# Fitting a minibinder to an integrase surface

How can a small protein satisfy charged side chains and cover nonpolar ones on the same surface? That is the problem at this site on an integrase catalytic domain-containing protein from Enterobacterales, where several arginines and an aspartate lie near a loop of leucine, glycine and proline.

Target sequence: MCGRRFRTFNVVDDFNREALAIEIDLGLPAARVIRVLERIIDQRGYPIKLRMDNGPEFISTALADWAEKHDIHLEFIQPGTPTQNAYVERFNRTYREEILNRYVFKTLNHVRQLTHDWIHQYNKERPHDSLDDMTPWEYSEKYRVSETLV

Starting minibinder, 94 residues: PTIDDLLAVMNEEERAILRLLIEKTNGKVVEAYLKYGHLIYKDERSDEDDEKVEEFYDVAAQYIDEDDEELKAAFQELHNRGVILFLRLKKAKQ

Modelled complex:
């Protein structure tokens, strides 16, 4: 353990169960959260709704103004009532058990590197029964929309 | 950058936040913010950068009384506005 209190911001796609981001930092100001979301949007488009924890770092006027500007509905998951998003809670538990609880970290960048490798393995190699025993990557490949198939 | 440099790029609401933080923390949190603020919002940080950023959060933990809701709110506002404030500081230098 690096002896630091660090934070994570986790984003998962509900459709294909893909891990979109796990941002790791000592603090998560609204600008950093927004930057992570904007990176995802650049790759995947604007979501209609985002679900996130109801932590102090996510309750900010900057994030709310950003979401309103882009017509994004923010939905905060209540602490202690995880049934609203069982997949996110399972995802968070799996990540915690396989990375955060398994390793002793000396630096924050070590956490970032292990997490980067874990996300790739999770998306490419981990089948889900809710995806007909496909990985998130396989599920996305199978259901990719193509306008050229006329 | 100095406290005067930061004040010069702030509106009156932001200045009130900064003055409250200066008063209630003997300037310690604002001094750390000015010293390390360019690193807090940096996209990719080295291990040395992360150590400096940890020092800032250690100062904040030391001087921000958890039971003082007004002080906590002021700190959170400064923390959340920092990207904009440091961009304004950069533009002020041209």

All structures and outcomes here reflect a computed view of the interface, not laboratory measurements. Each step makes one or more replacements in the baseline, the best binder so far.

## R45W/D47Y

Can aromatic rings replace two charges? The binder's loop residue R45 forms a salt bridge with target D25 and a backbone hydrogen bond to N109, though it lies near the target's positive R32 and R112. D47, in binder helix 4, touches target T107 and hydrogen-bonds to N109.

The variant ranks far lower, and no reliable binding arrangement emerges. Lost polar pairings or added bulk could be responsible.

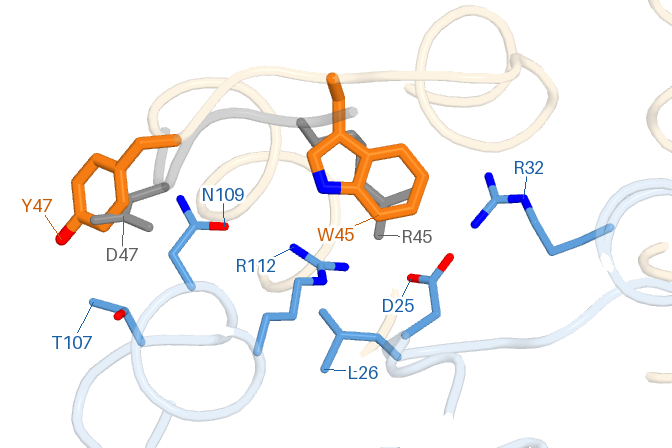
R45W/D47Y, with old side chains gray, new ones orange and target residues, including D25, T107 and N109, blue. These views use one predicted model apiece and draw its polar contacts as dashes; a bond that most other predictions lack is treated as absent in the text.

## V83D

What happens when the binder's V83, which rests against target A31 from helix 5, becomes aspartate?

It greatly outperforms the baseline in silico and is carried forward. D83 still touches A31, so the contacts do not explain the gain. A negative charge may suit the arginine-rich surroundings.

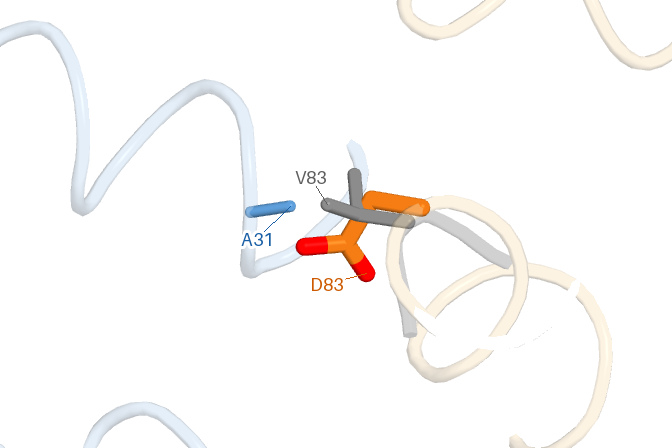
V83D beside target A31.

## D43Y/H79F

Binder loop residue D43 lies against target R35 in a salt bridge, while H79 in helix 5 touches target P29. How do tyrosine and phenylalanine compare?

The pair ranks lower. Y43 keeps contact with target R35 and hydrogen-bonds to R39 and, through the backbone, R32. F79 covers target G27, L28 and P29, while binder I40 loses its backbone bond to R32. Broader contact does not help here, and neither replacement can be singled out.

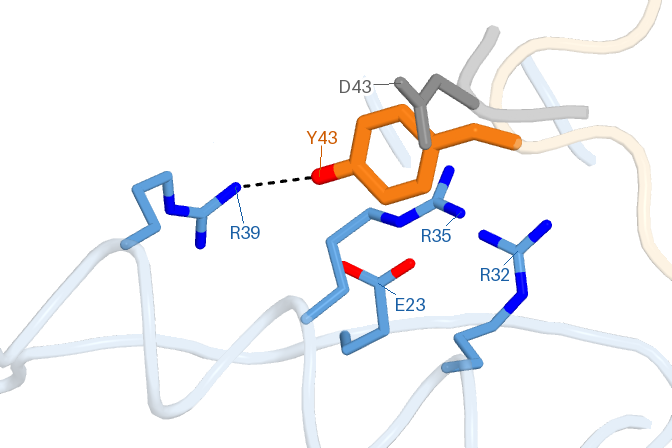
D43Y with target E23, R32, R35 and R39.

## H79D

Does aspartate suit the spot where binder H79 meets target P29?

This replacement is inferior by the score. D79 still touches P29, but a small carboxylate probably matches the nonpolar proline less well than histidine's ring does.

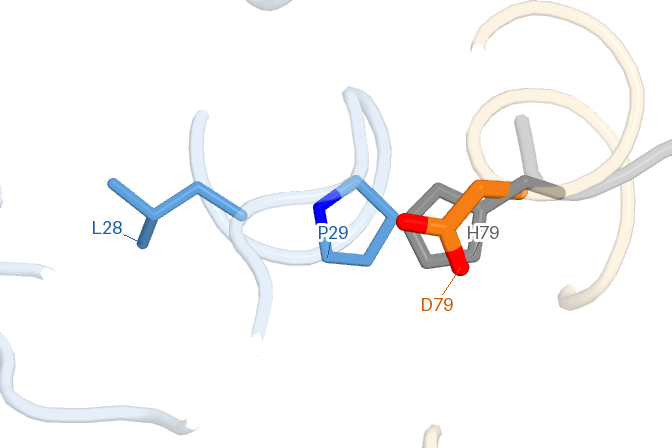
H79D beside target L28 and P29.

## D50W/E54L

Can binder helix 4 trade two acids for hydrophobic residues? D50 touches target L108 and pairs with R112, close to the like-charged D25. Binder E54 lies against target R4 in a salt bridge.

The design underperforms by a wide margin in silico and cannot be placed on the target with confidence. Tryptophan may crowd the interface while removing a useful charge, though the replacements are not separated here.

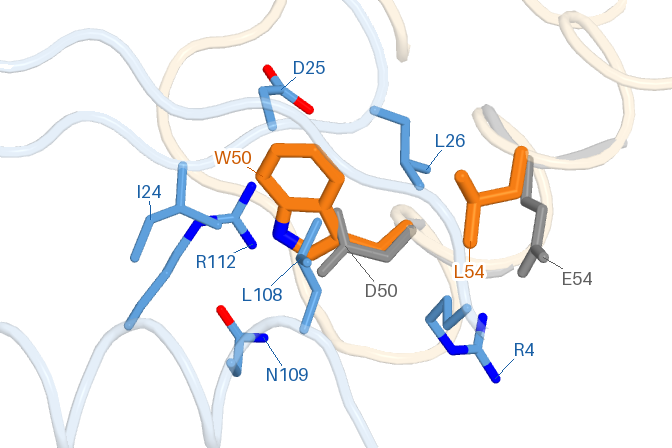
D50W/E54L laid onto the baseline's pose, near target R4, D25, L108 and R112.

## Y57M/Q76Y

In binder helix 4, Y57 covers target L26 and G27, while Q76 in helix 5 only grazes target P56 and E57. What comes of removing one tyrosine and adding another?

The result ranks lower. Y76 settles against target P56 and binder N80 gains contact with target S60, but M57 hardly reaches L26. The new packing may not make up for the missing ring.

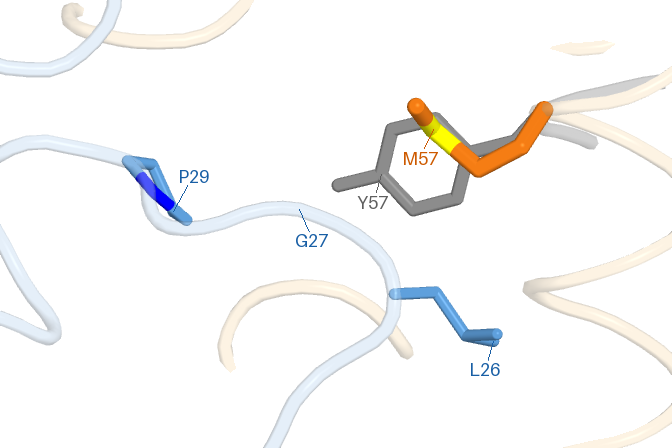
Y57M with target L26, G27 and P29.

## N80M/D83W

Does binder helix 5 have room for methionine and tryptophan? Its N80 touches target A30 and hydrogen-bonds to that residue's backbone, and its D83 meets target A31.

By the score, the variant is far inferior. Its position on the target becomes uncertain, plausibly through crowding, loss of the hydrogen bond or loss of charge.

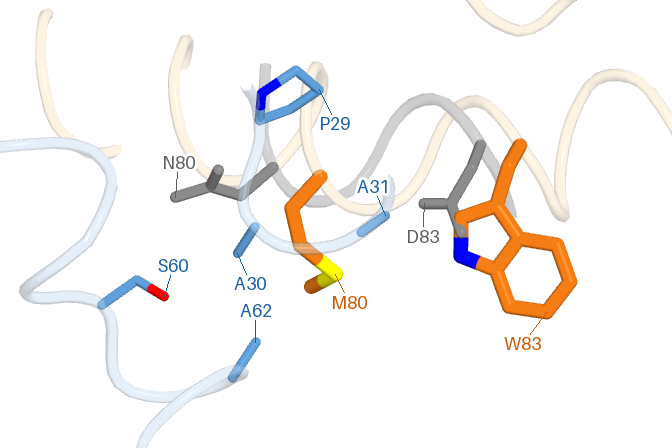
N80M/D83W near target A30, A31 and S60.

## E54D/D83P

Binder E54 pairs with target R4, and binder D83 sits against target A31. What if the first is shortened and the second becomes proline?

This combination ranks far below the baseline, with no dependable pose. Proline removes a charge and may distort helix 5, but its effect cannot be told apart from that of the shorter acid.

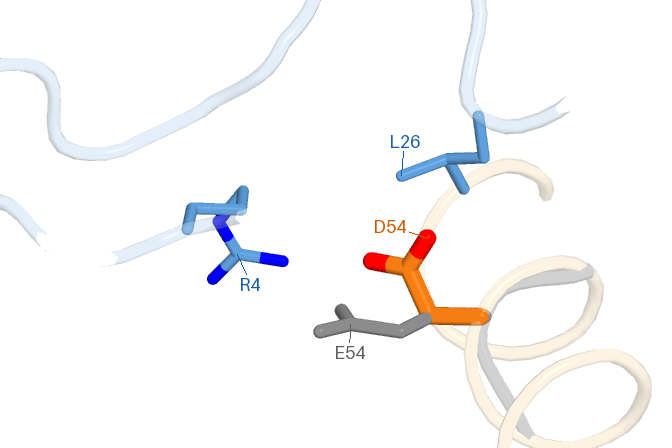
E54D laid onto the baseline's pose, with target R4 and L26.

## Y57I

Can isoleucine stand in for binder Y57 over target L26 and G27?

It underperforms heavily in silico. I57 merely brushes L26 and loses G27, suggesting that a short, branched side chain cannot span this loop.

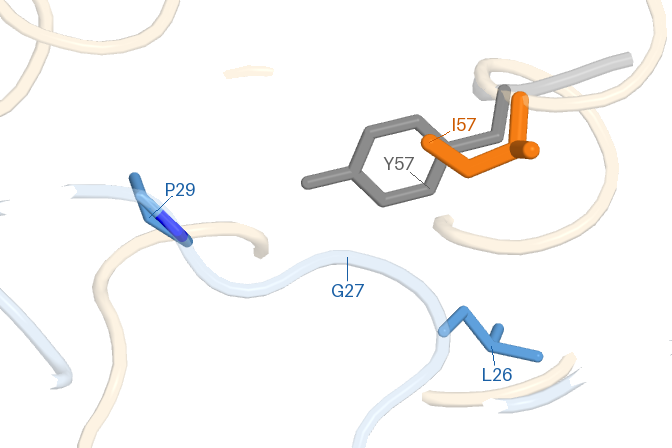
Y57I with target L26, G27 and P29.

## Y33F/D49E

Neither Y33 in binder helix 3 nor D49 in helix 4 touches the target consistently. Do conservative replacements there matter?

The pair ranks higher, and both join the baseline. Neither new residue makes a lasting target contact, and binder I40 loses its backbone bond to target R32. The contacts leave the gain unexplained, although an effect on the binder's own fold is possible.

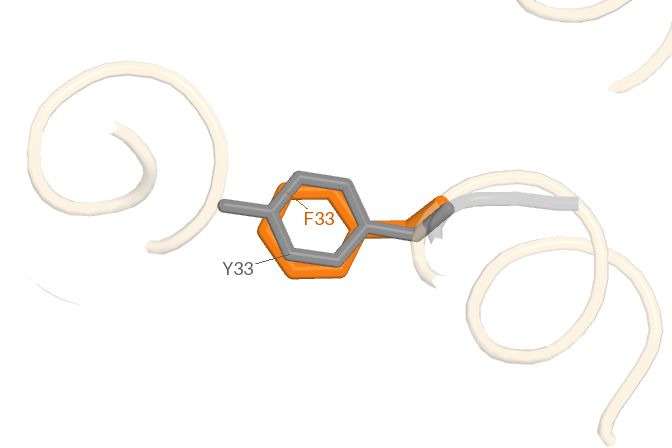
Y33F, with no target residue close enough to draw.

## D47S/N80E

How does the binder respond to losing one acid and gaining another? Its D47 touches target T107 and hydrogen-bonds to N109, while its N80 contacts target A30 and bonds to the backbone there.

The variant is inferior by the score. S47 keeps T107 but loses the N109 bond, and E80 keeps the A30 bond while its packing shifts to target P29. Binder I40 meets P29 and regains its bond to target R32, and binder H79 loses contact with target G27. Either the missing N109 bond or the rearranged packing could account for the drop.

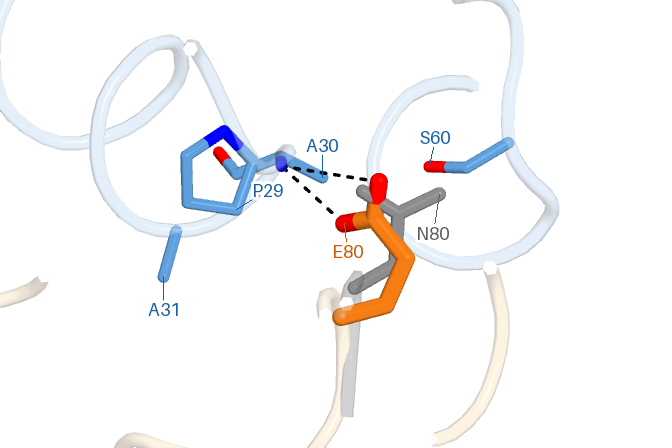
N80E with target P29, A30, A31 and S60.

## Y57L

Is leucine a suitable shape where binder Y57 lies across target L26 and G27?

The design ranks much lower. L57 rests on L26 but leaves G27 uncovered. Glycine exposes the backbone, which a flat ring probably covers more effectively.

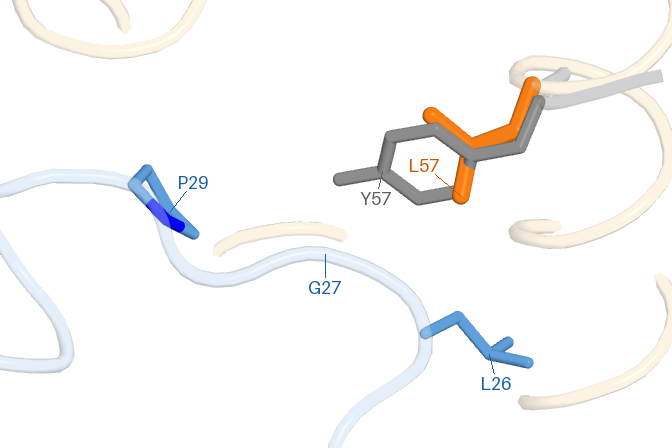
Y57L with target L26, G27 and P29.

## D50Y

Binder D50 touches target L108 and sits near both an attracting R112 and a repelling D25. What does a neutral tyrosine do here?

It underperforms in silico. Y50 contacts target L26, L108 and N109 but cannot keep the R112 salt bridge. Binder D43 and E44 gain bridges to target R32 and R112, respectively, while binder E54 and D83 lose contact with target L26 and A31. The larger residue seems to shift the wider interface.

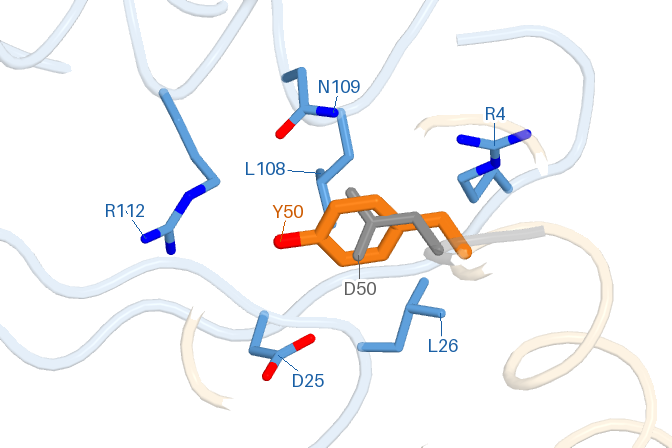
D50Y among target D25, L26, L108, N109 and R112.

## E54L/F86L/L87E

In the current baseline, binder E54 rests on target L26, while F86 and L87 in helix 5 have no regular target partner. What follows from replacing all three?

The trio outperforms the baseline in silico and is kept. L54 touches L26, and the other two still lack stable contacts. Leucine may suit its nonpolar neighbor, and E87 may complement the positive surface from a distance, but no replacement earns the credit alone. The result does cast more suspicion on tryptophan in D50W/E54L.

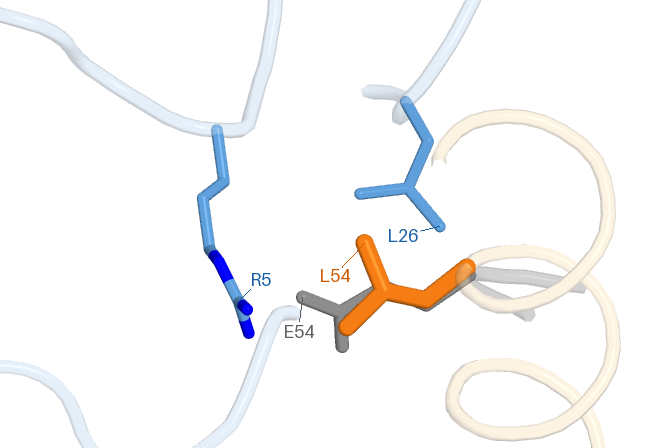
E54L beside target R5 and L26.

## D43W

Binder D43 now forms salt bridges with target R35 and R39 and a backbone hydrogen bond to R32. How does tryptophan fare in its place?

It ranks about level with the baseline, so D43 stays. W43 keeps the backbone bond and spreads over target E23, R32, R35 and V36, apparently offsetting the lost salt bridges with packing.

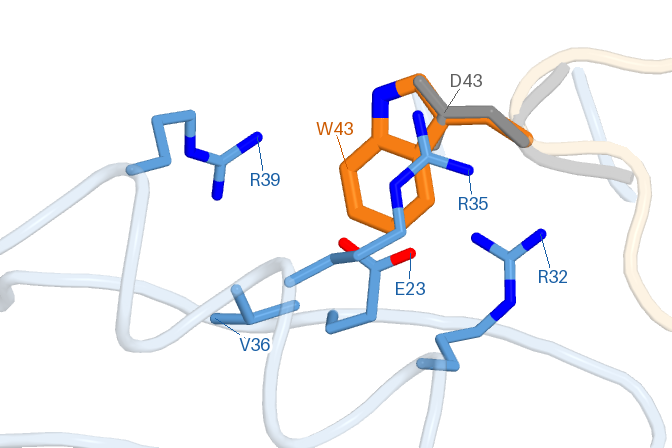
D43W with target E23, R32, R35, V36 and R39.

## What this target wants from a binder

The best design carries Y33F/D49E/E54L/V83D/F86L/L87E. It ranks far higher than the start and has a confidently predicted interface.

Final sequence: PTIDDLLAVMNEEERAILRLLIEKTNGKVVEAFLKYGHLIYKDERSDEEDEKVLEFYDVAAQYIDEDDEELKAAFQELHNRGDILLERLKKAKQ

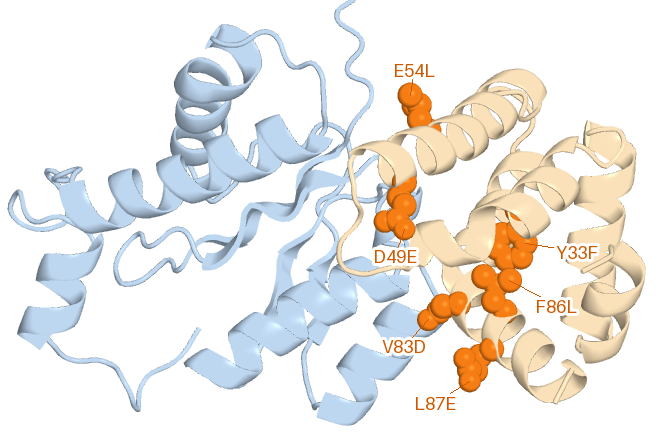
The whole final complex, with the target pale blue, the binder pale orange and side chains that differ from the start as orange spheres.

Over the target's loop from L26 to P29, the predictions favor rings and nonpolar side chains: binder Y57 and H79, with V53 and L54 alongside. The evidence is clearest for Y57, where isoleucine and leucine both cost heavily.

Around that patch, they favor compact polar residues. Aspartate is much preferred to valine at binder position 83, and D50 is preferred to tyrosine beside target R112. Binder position 43 accepts either aspartate's charge or tryptophan's broad face. The best design also keeps R45, D47 and N80, paired with target D25, N109 and the A30 backbone, respectively, although these positions are tested only in combination.

The predictions argue against aliphatic residues at binder position 57, aspartate at 79 and bulky aromatics at 50. Less directly, they discourage proline or tryptophan at 83 and large hydrophobic residues in place of the polar contacts at 45, 47 and 80.